User: The target is a glutaredoxin-like protein from malvids: MAAAITANWAFVAARRGRRQWGTIPLSCSSGPNTRKLVLYSKPGCCLCDGLKEKLQAAFSLSGPDSLNHVTLQVRDITTNPEWEMAYQYEIPVLAKENADGKEEILPRLSPRLSVEIIHKKILAAFS

The starting minibinder is: GPEDEAEAFMQAVLHLVDHGMEDPDLKRRAKREIIRMIEEYEREGKIPPEIIERAKRILAAFQ

Here is the predicted structure of the unmutated complex.
Amino acid sequence: MAAAITANWAFVAARRGRRQWGTIPLSCSSGPNTRKLVLYSKPGCCLCDGLKEKLQAAFSLSGPDSLNHVTLQVRDITTNPEWEMAYQYEIPVLAKENADGKEEILPRLSPRLSVEIIHKKILAAFS
Amino acid sequence: GPEDEAEAFMQAVLHLVDHGMEDPDLKRRAKREIIRMIEEYEREGKIPPEIIERAKRILAAFQ
């Protein structure tokens, strides 16, 4: 009698989500449904530093429109060859990570925008 | 090296784009400067042509 062979091959299959990277989230807590905003940056990138400061300020705002359901993760592209290959000529790059782990590149935000405008644009990206 | 020059070139282009987003006069000046940079770097041949083409695409989208 033929045994039913269940192919127990671990599919490397279709795991399109991002693995946890060793970056420090700005928010201390996250649930399974917490959305992630990713900033790809590099030491010495002045545009990256400017945008990062604005994002950190936007995430510090409290109130009914707070970003408490979103975690800001800053990634140094020099620590990961795939990130460097993808983004070295484009940083700073913003992406949002959906609950299913897929990343979507967001439109570029100028670090010269006000914190208020940046905050509104981040809210819109996650609405 | 050539990679460092390409990165510096692209950072300067992106800096001008960001600066030019603030108002139409700054945008006009930024476009002129990006054009000048592209022409200079094409002439010198110090950065890869694909990086020059990337800057040209950014300039075209910056209208």

Reply: Every structure and outcome here is predicted, and none is measured.

User: What happens with phenylalanine in place of the binder's Met10, which lies against target Tyr89 from helix 1?

Reply: Predicted binding is sharply reduced, and no reliable complex emerges. A rigid ring may not fit where flexible methionine does.

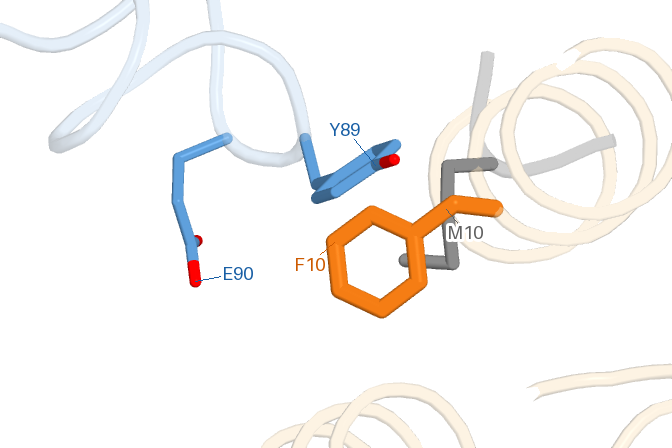
Phenylalanine (orange) in place of Met10 (gray), with target Tyr89 and Glu90 (blue). Dashes in these pictures mark polar contacts in a single prediction; a bond that most other predictions lack is treated as absent in the text.

User: Arg54, on binder helix 3, touches target Tyr89 and forms a salt bridge with Glu90. What about tyrosine in its place?

Reply: This mutant scores far below the start, with no dependable placement. Losing the positive charge beside target Glu90 is a likely cause.

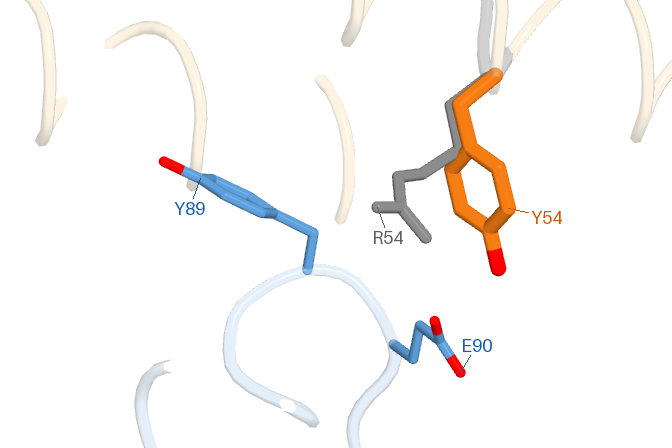
Tyrosine in place of Arg54, overlaid on the earlier pose with target Tyr89 and Glu90.

User: And tryptophan in place of that same Arg54?

Reply: It comes out far behind in the prediction, its position unresolved. A larger ring apparently cannot replace the charge pair either.

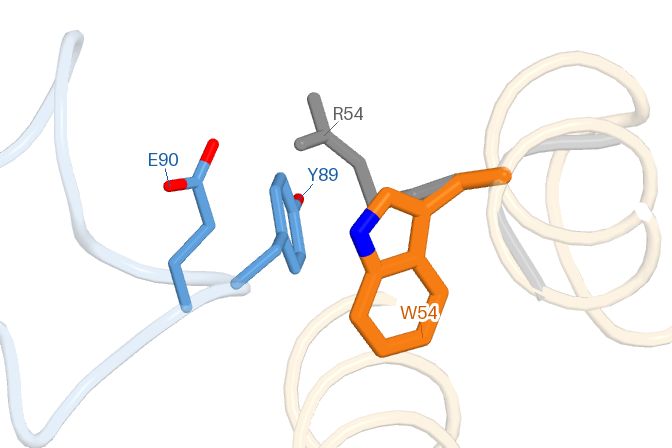
Tryptophan in place of Arg54, overlaid with target Tyr89 and Glu90.

User: On helix 1, consider isoleucine in place of Val13, tryptophan in place of Val17 and tyrosine in place of His19. Only the histidine has a steady partner, touching and hydrogen bonding to target Arg112.

Reply: Predicted binding is essentially unchanged, so the start remains the working design. Trp17 reaches target Thr6 and Arg108, Tyr19 rests on target Arg112 without the hydrogen bond, and Ile13 finds no lasting partner. Gains and losses may cancel.

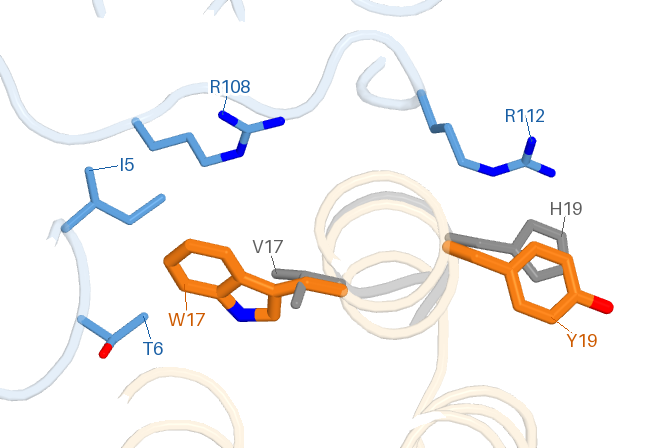
Tyrosine in place of His19 and tryptophan in place of Val17, with target Thr6, Arg108 and Arg112.

User: What about glutamate in place of Asp4, arginine in place of Glu7 and alanine in place of Asp18? Asp4 has no regular contact, while Glu7 pairs with target Lys42 and Asp18 with target Arg108.

Reply: Together they are predicted to diminish binding greatly, leaving no trustworthy arrangement. Removing both salt bridges could explain it, though the effects cannot be separated.

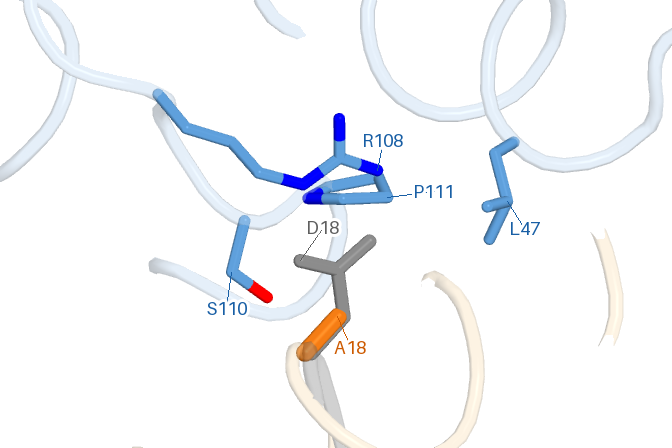
Alanine in place of Asp18, overlaid with target Leu47, Arg108, Ser110 and Pro111.

User: How does alanine fare in place of Arg54, the partner of target Tyr89 and Glu90?

Reply: It scores far below the working design and cannot be placed reliably. Small and aromatic replacements alike suffer, suggesting that arginine's charge and reach matter.

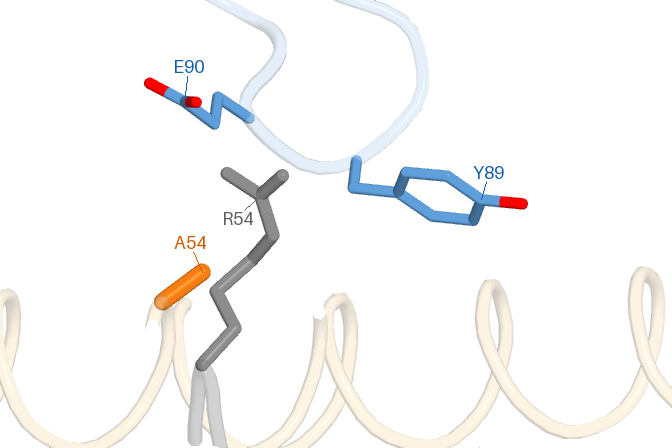
Alanine in place of Arg54, with target Tyr89 and Glu90.

User: And glutamine in place of Met10, against target Tyr89?

Reply: Predicted binding is heavily reduced, and the complex is uncertain. Glutamine is similar in length but polar, so the target's ring seems to prefer a neighbor both greasy and flexible.

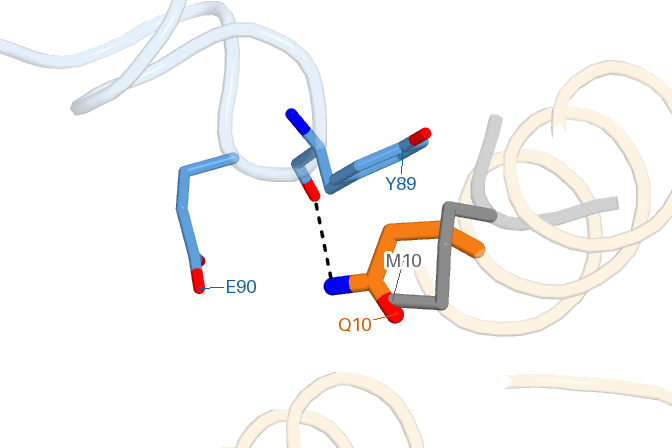
Glutamine in place of Met10, with target Tyr89 and Glu90.

User: Binder loop residue Glu22 lies along target Arg112 in a salt bridge. What does leucine in its place do?

Reply: The mutant comes out far behind, without a clear predicted fit. Leucine cannot offset arginine's charge, which may matter in this design.

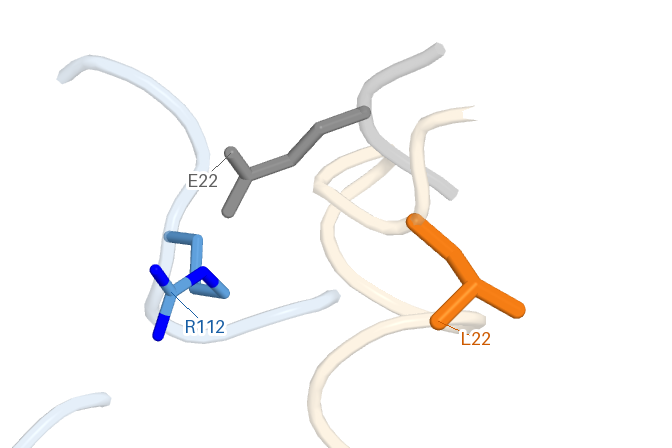
Leucine in place of Glu22, overlaid with target Arg112.

User: What about glutamate in place of Asp18, which pairs with target Arg108 and touches Ser110 and Pro111?

Reply: Predicted binding is reduced, and the docking is doubtful. The charge is preserved, so the extra length probably suits this spot poorly.

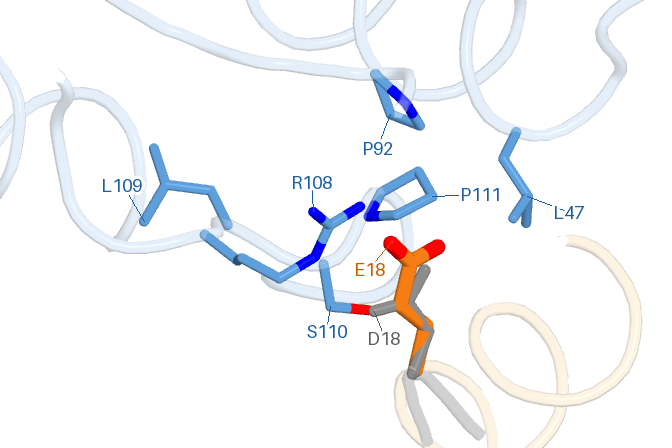
Glutamate in place of Asp18, with target Arg108, Ser110 and Pro111.

User: Take arginine in place of Glu3, leucine in place of Met10 and valine in place of Ile51. Glu3 hydrogen bonds to target Gln88 near the like-charged Glu84, and the others touch target Tyr89.

Reply: This scores far below the working design, with no convincing complex. Altered packing around target Tyr89 may outweigh any relief of repulsion, but no mutation is isolated.

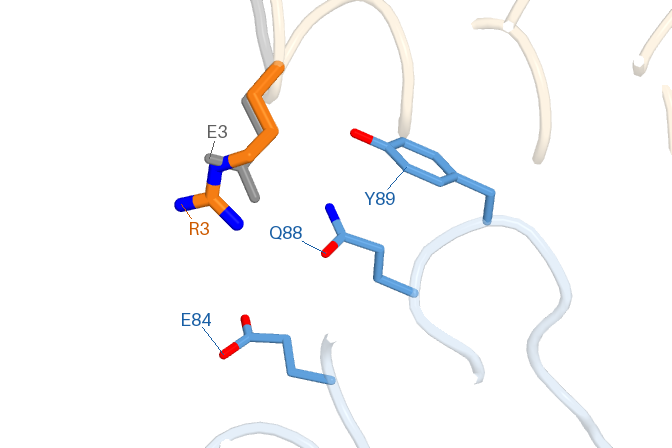
Arginine in place of Glu3, overlaid with target Glu84, Gln88 and Tyr89.

User: What of glutamine in place of Glu7, phenylalanine in place of Met10 and threonine in place of Met21? On the target, the first meets Lys42, Gln88 and Tyr89, the second Tyr89, and the third Ser110.

Reply: The set is predicted to diminish binding severely, and its contacts are unresolved. Phenylalanine does similar harm alone, so it could account for this.

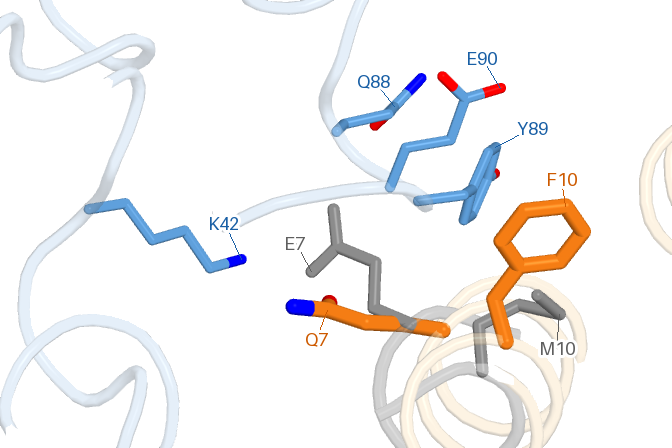
Glutamine in place of Glu7 and phenylalanine in place of Met10, with target Lys42, Gln88, Tyr89 and Glu90.

User: And arginine in place of Glu7, glutamine in place of Leu14 and glutamate in place of Arg54? Leu14 touches target Glu90 and Arg108, while the others pair with target Lys42 and Glu90, respectively.

Reply: It comes out far behind in the prediction, with no settled placement. Both charge reversals plausibly turn attraction into repulsion, and a hydrophobic side chain goes too.

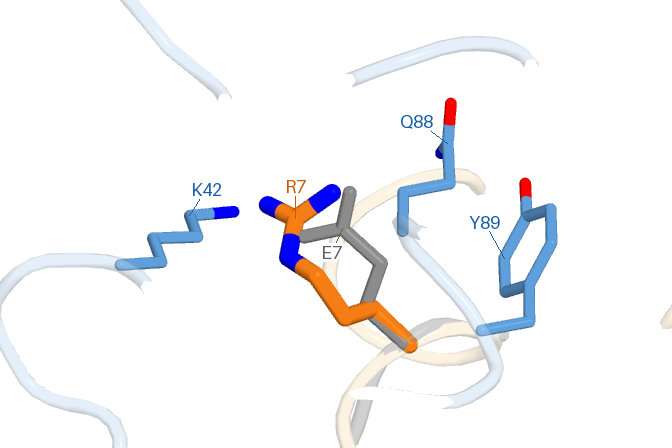
Arginine in place of Glu7, overlaid with target Lys42, Gln88 and Tyr89.

User: What about just alanine in place of Leu14, against target Glu90 and Arg108?

Reply: Predicted binding is greatly reduced, and no firm arrangement appears. Alanine is probably too short to fill the middle of the interface.

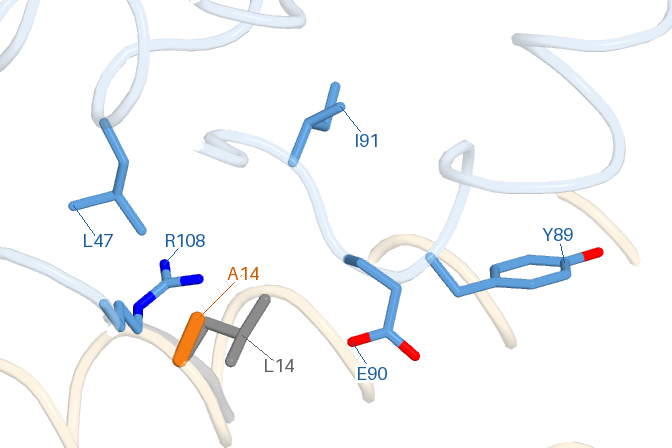
Alanine in place of Leu14, with target Glu90, Ile91 and Arg108.

User: Consider glutamine in place of Glu7, valine in place of Ile47 in a binder loop, and arginine in place of Lys56 on helix 3. Only Glu7 steadily meets the target, at Lys42, Gln88 and Tyr89, close to Glu84.

Reply: This mutant scores above the start and becomes the working design. Gln7 hydrogen bonds to target Lys42 and Gln88 and still touches Tyr89, while Val47 and Arg56 make no lasting contact. The amide may preserve polar bonding while ending repulsion from target Glu84, although the credit belongs to the set.

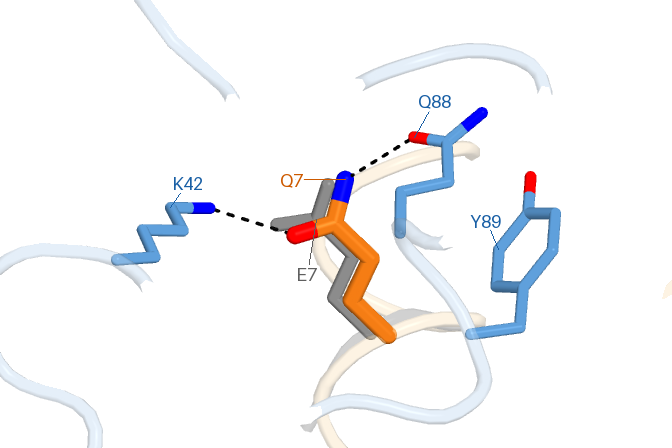
Glutamine in place of Glu7, with target Lys42, Gln88 and Tyr89.

User: In that design, His19 leans on target Arg112. What does tyrosine in its place do?

Reply: It is predicted to boost binding and joins the working design. Yet Tyr19 only grazes target Arg112, and binder Glu22 stops resting on that arginine. The contacts do not explain the gain.

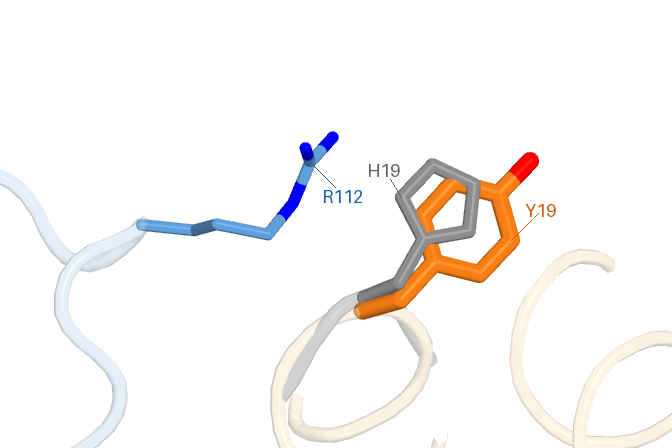
Tyrosine in place of His19, with target Arg112.

User: What about arginine in place of Gln7, tryptophan in place of Val17 and proline in place of Met21? Gln7 bonds to target Lys42 and Gln88, Val17 lacks a steady partner, and Met21 now covers target Arg108, Leu109 and Ser110.

Reply: The mutant scores far below the working design, its position uncertain. A positive charge near target Lys42, added bulk and a stiffer loop could all contribute.

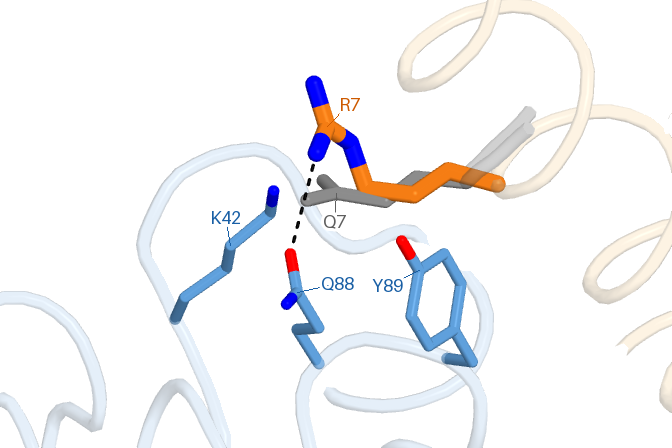
Arginine in place of Gln7, with target Lys42, Gln88 and Tyr89.

User: And tryptophan in place of the unpartnered Val17, by itself?

Reply: Predicted binding is sharply reduced. Trp17 merely brushes target Arg108, and binder Met21 loses contact with target Ser110. The ring may disturb the neighboring loop, though its harmless appearance in the earlier mutant with Ile13 suggests that the cost depends on the surrounding sequence.

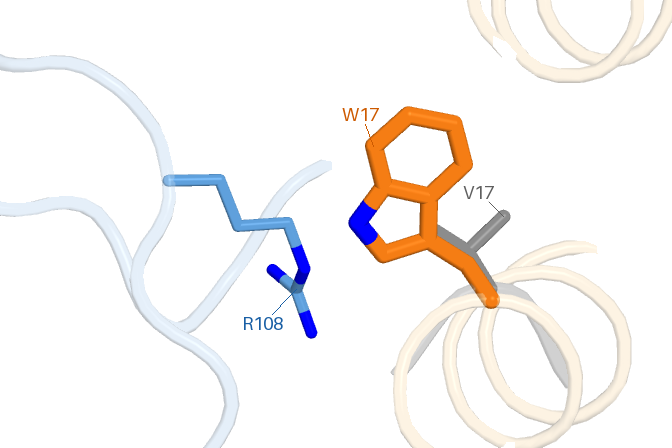
Tryptophan in place of Val17, with target Arg108.

User: How about only proline in place of Met21, which spans target Arg108 to Ser110?

Reply: It comes out behind in the prediction. Pro21 holds no steady contact, binder Asp18 loses its packing against target Ser110 and Pro111, and binder Glu22 leaves target Leu113. Binder Tyr19 gains target Leu47 and Pro111, and binder Gly20 makes a backbone hydrogen bond to target Arg112, but these apparently cannot compensate.

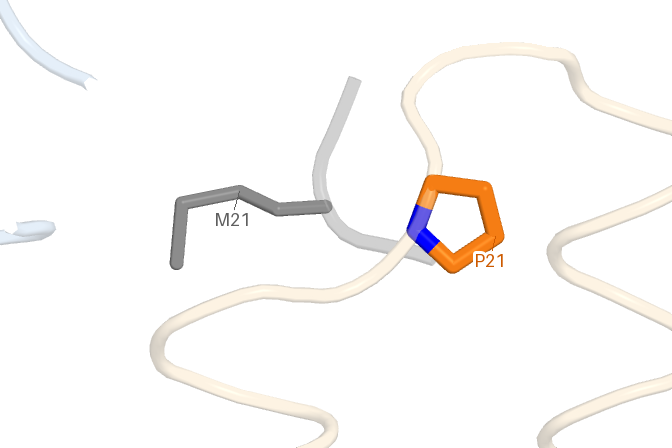
Proline in place of Met21, with no target residue close enough to draw.

User: What happens with glutamate in place of Ala61, on helix 3 with no regular target contact?

Reply: Predicted binding is about unchanged, and the mutation is not kept. Glu61 also finds no partner, probably because it lies outside the interface.

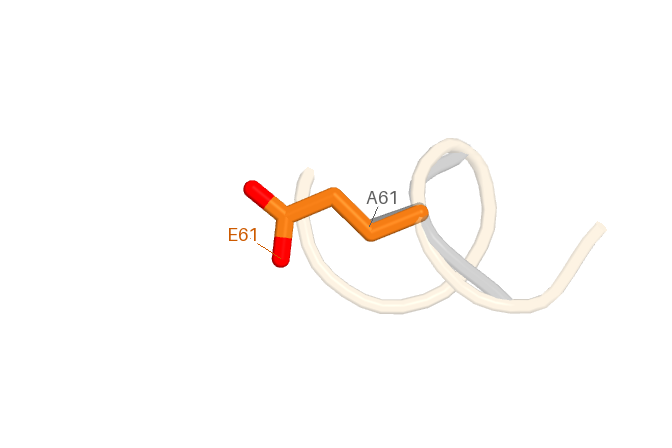
Glutamate in place of Ala61, with no target residue nearby.

User: Which design is best overall, and what does this target want?

Reply: The best carries Gln7, Tyr19, Val47 and Arg56, and scores far above the start with a confidently predicted interface: GPEDEAQAFMQAVLHLVDYGMEDPDLKRRAKREIIRMIEEYEREGKVPPEIIERARRILAAFQ

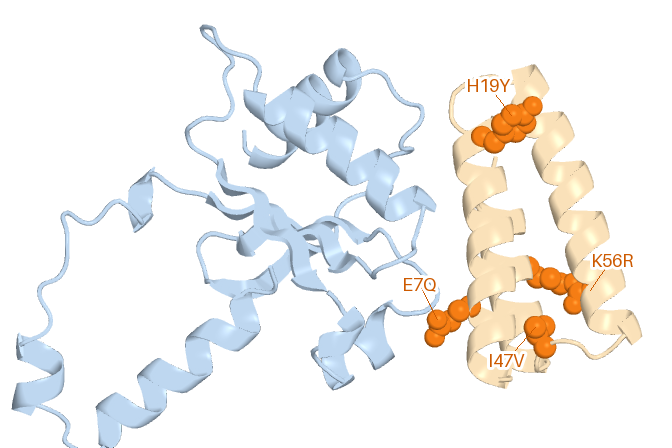
The final complex, with the target pale blue, the binder pale orange and the changed side chains as orange spheres.

The predictions favor surrounding target Tyr89 with the binder's Ala6, Gln7, Met10, Ile51 and Arg54. Position 10 does best with flexible, nonpolar methionine, and position 54 with arginine that can reach target Glu90. A neutral amide at position 7 appears suitable for target Lys42 and Gln88, though it is only tested alongside other mutations.

Further along, the predictions favor leucine's bulk at 14, short, acidic aspartate at 18 for target Arg108, and methionine at 21 across target Arg108 to Ser110. Binder Gln11 bonds to the backbone of target Ile91 and binder His15 touches target Leu47, but neither is varied. Tyrosine is preferred at 19 for unclear reasons.

They disfavor phenylalanine or glutamine at 10, losing the charge at 54, shrinking 14, lengthening 18 and proline at 21, as well as leucine at 22 in the starting design and tryptophan at 17 in the final one.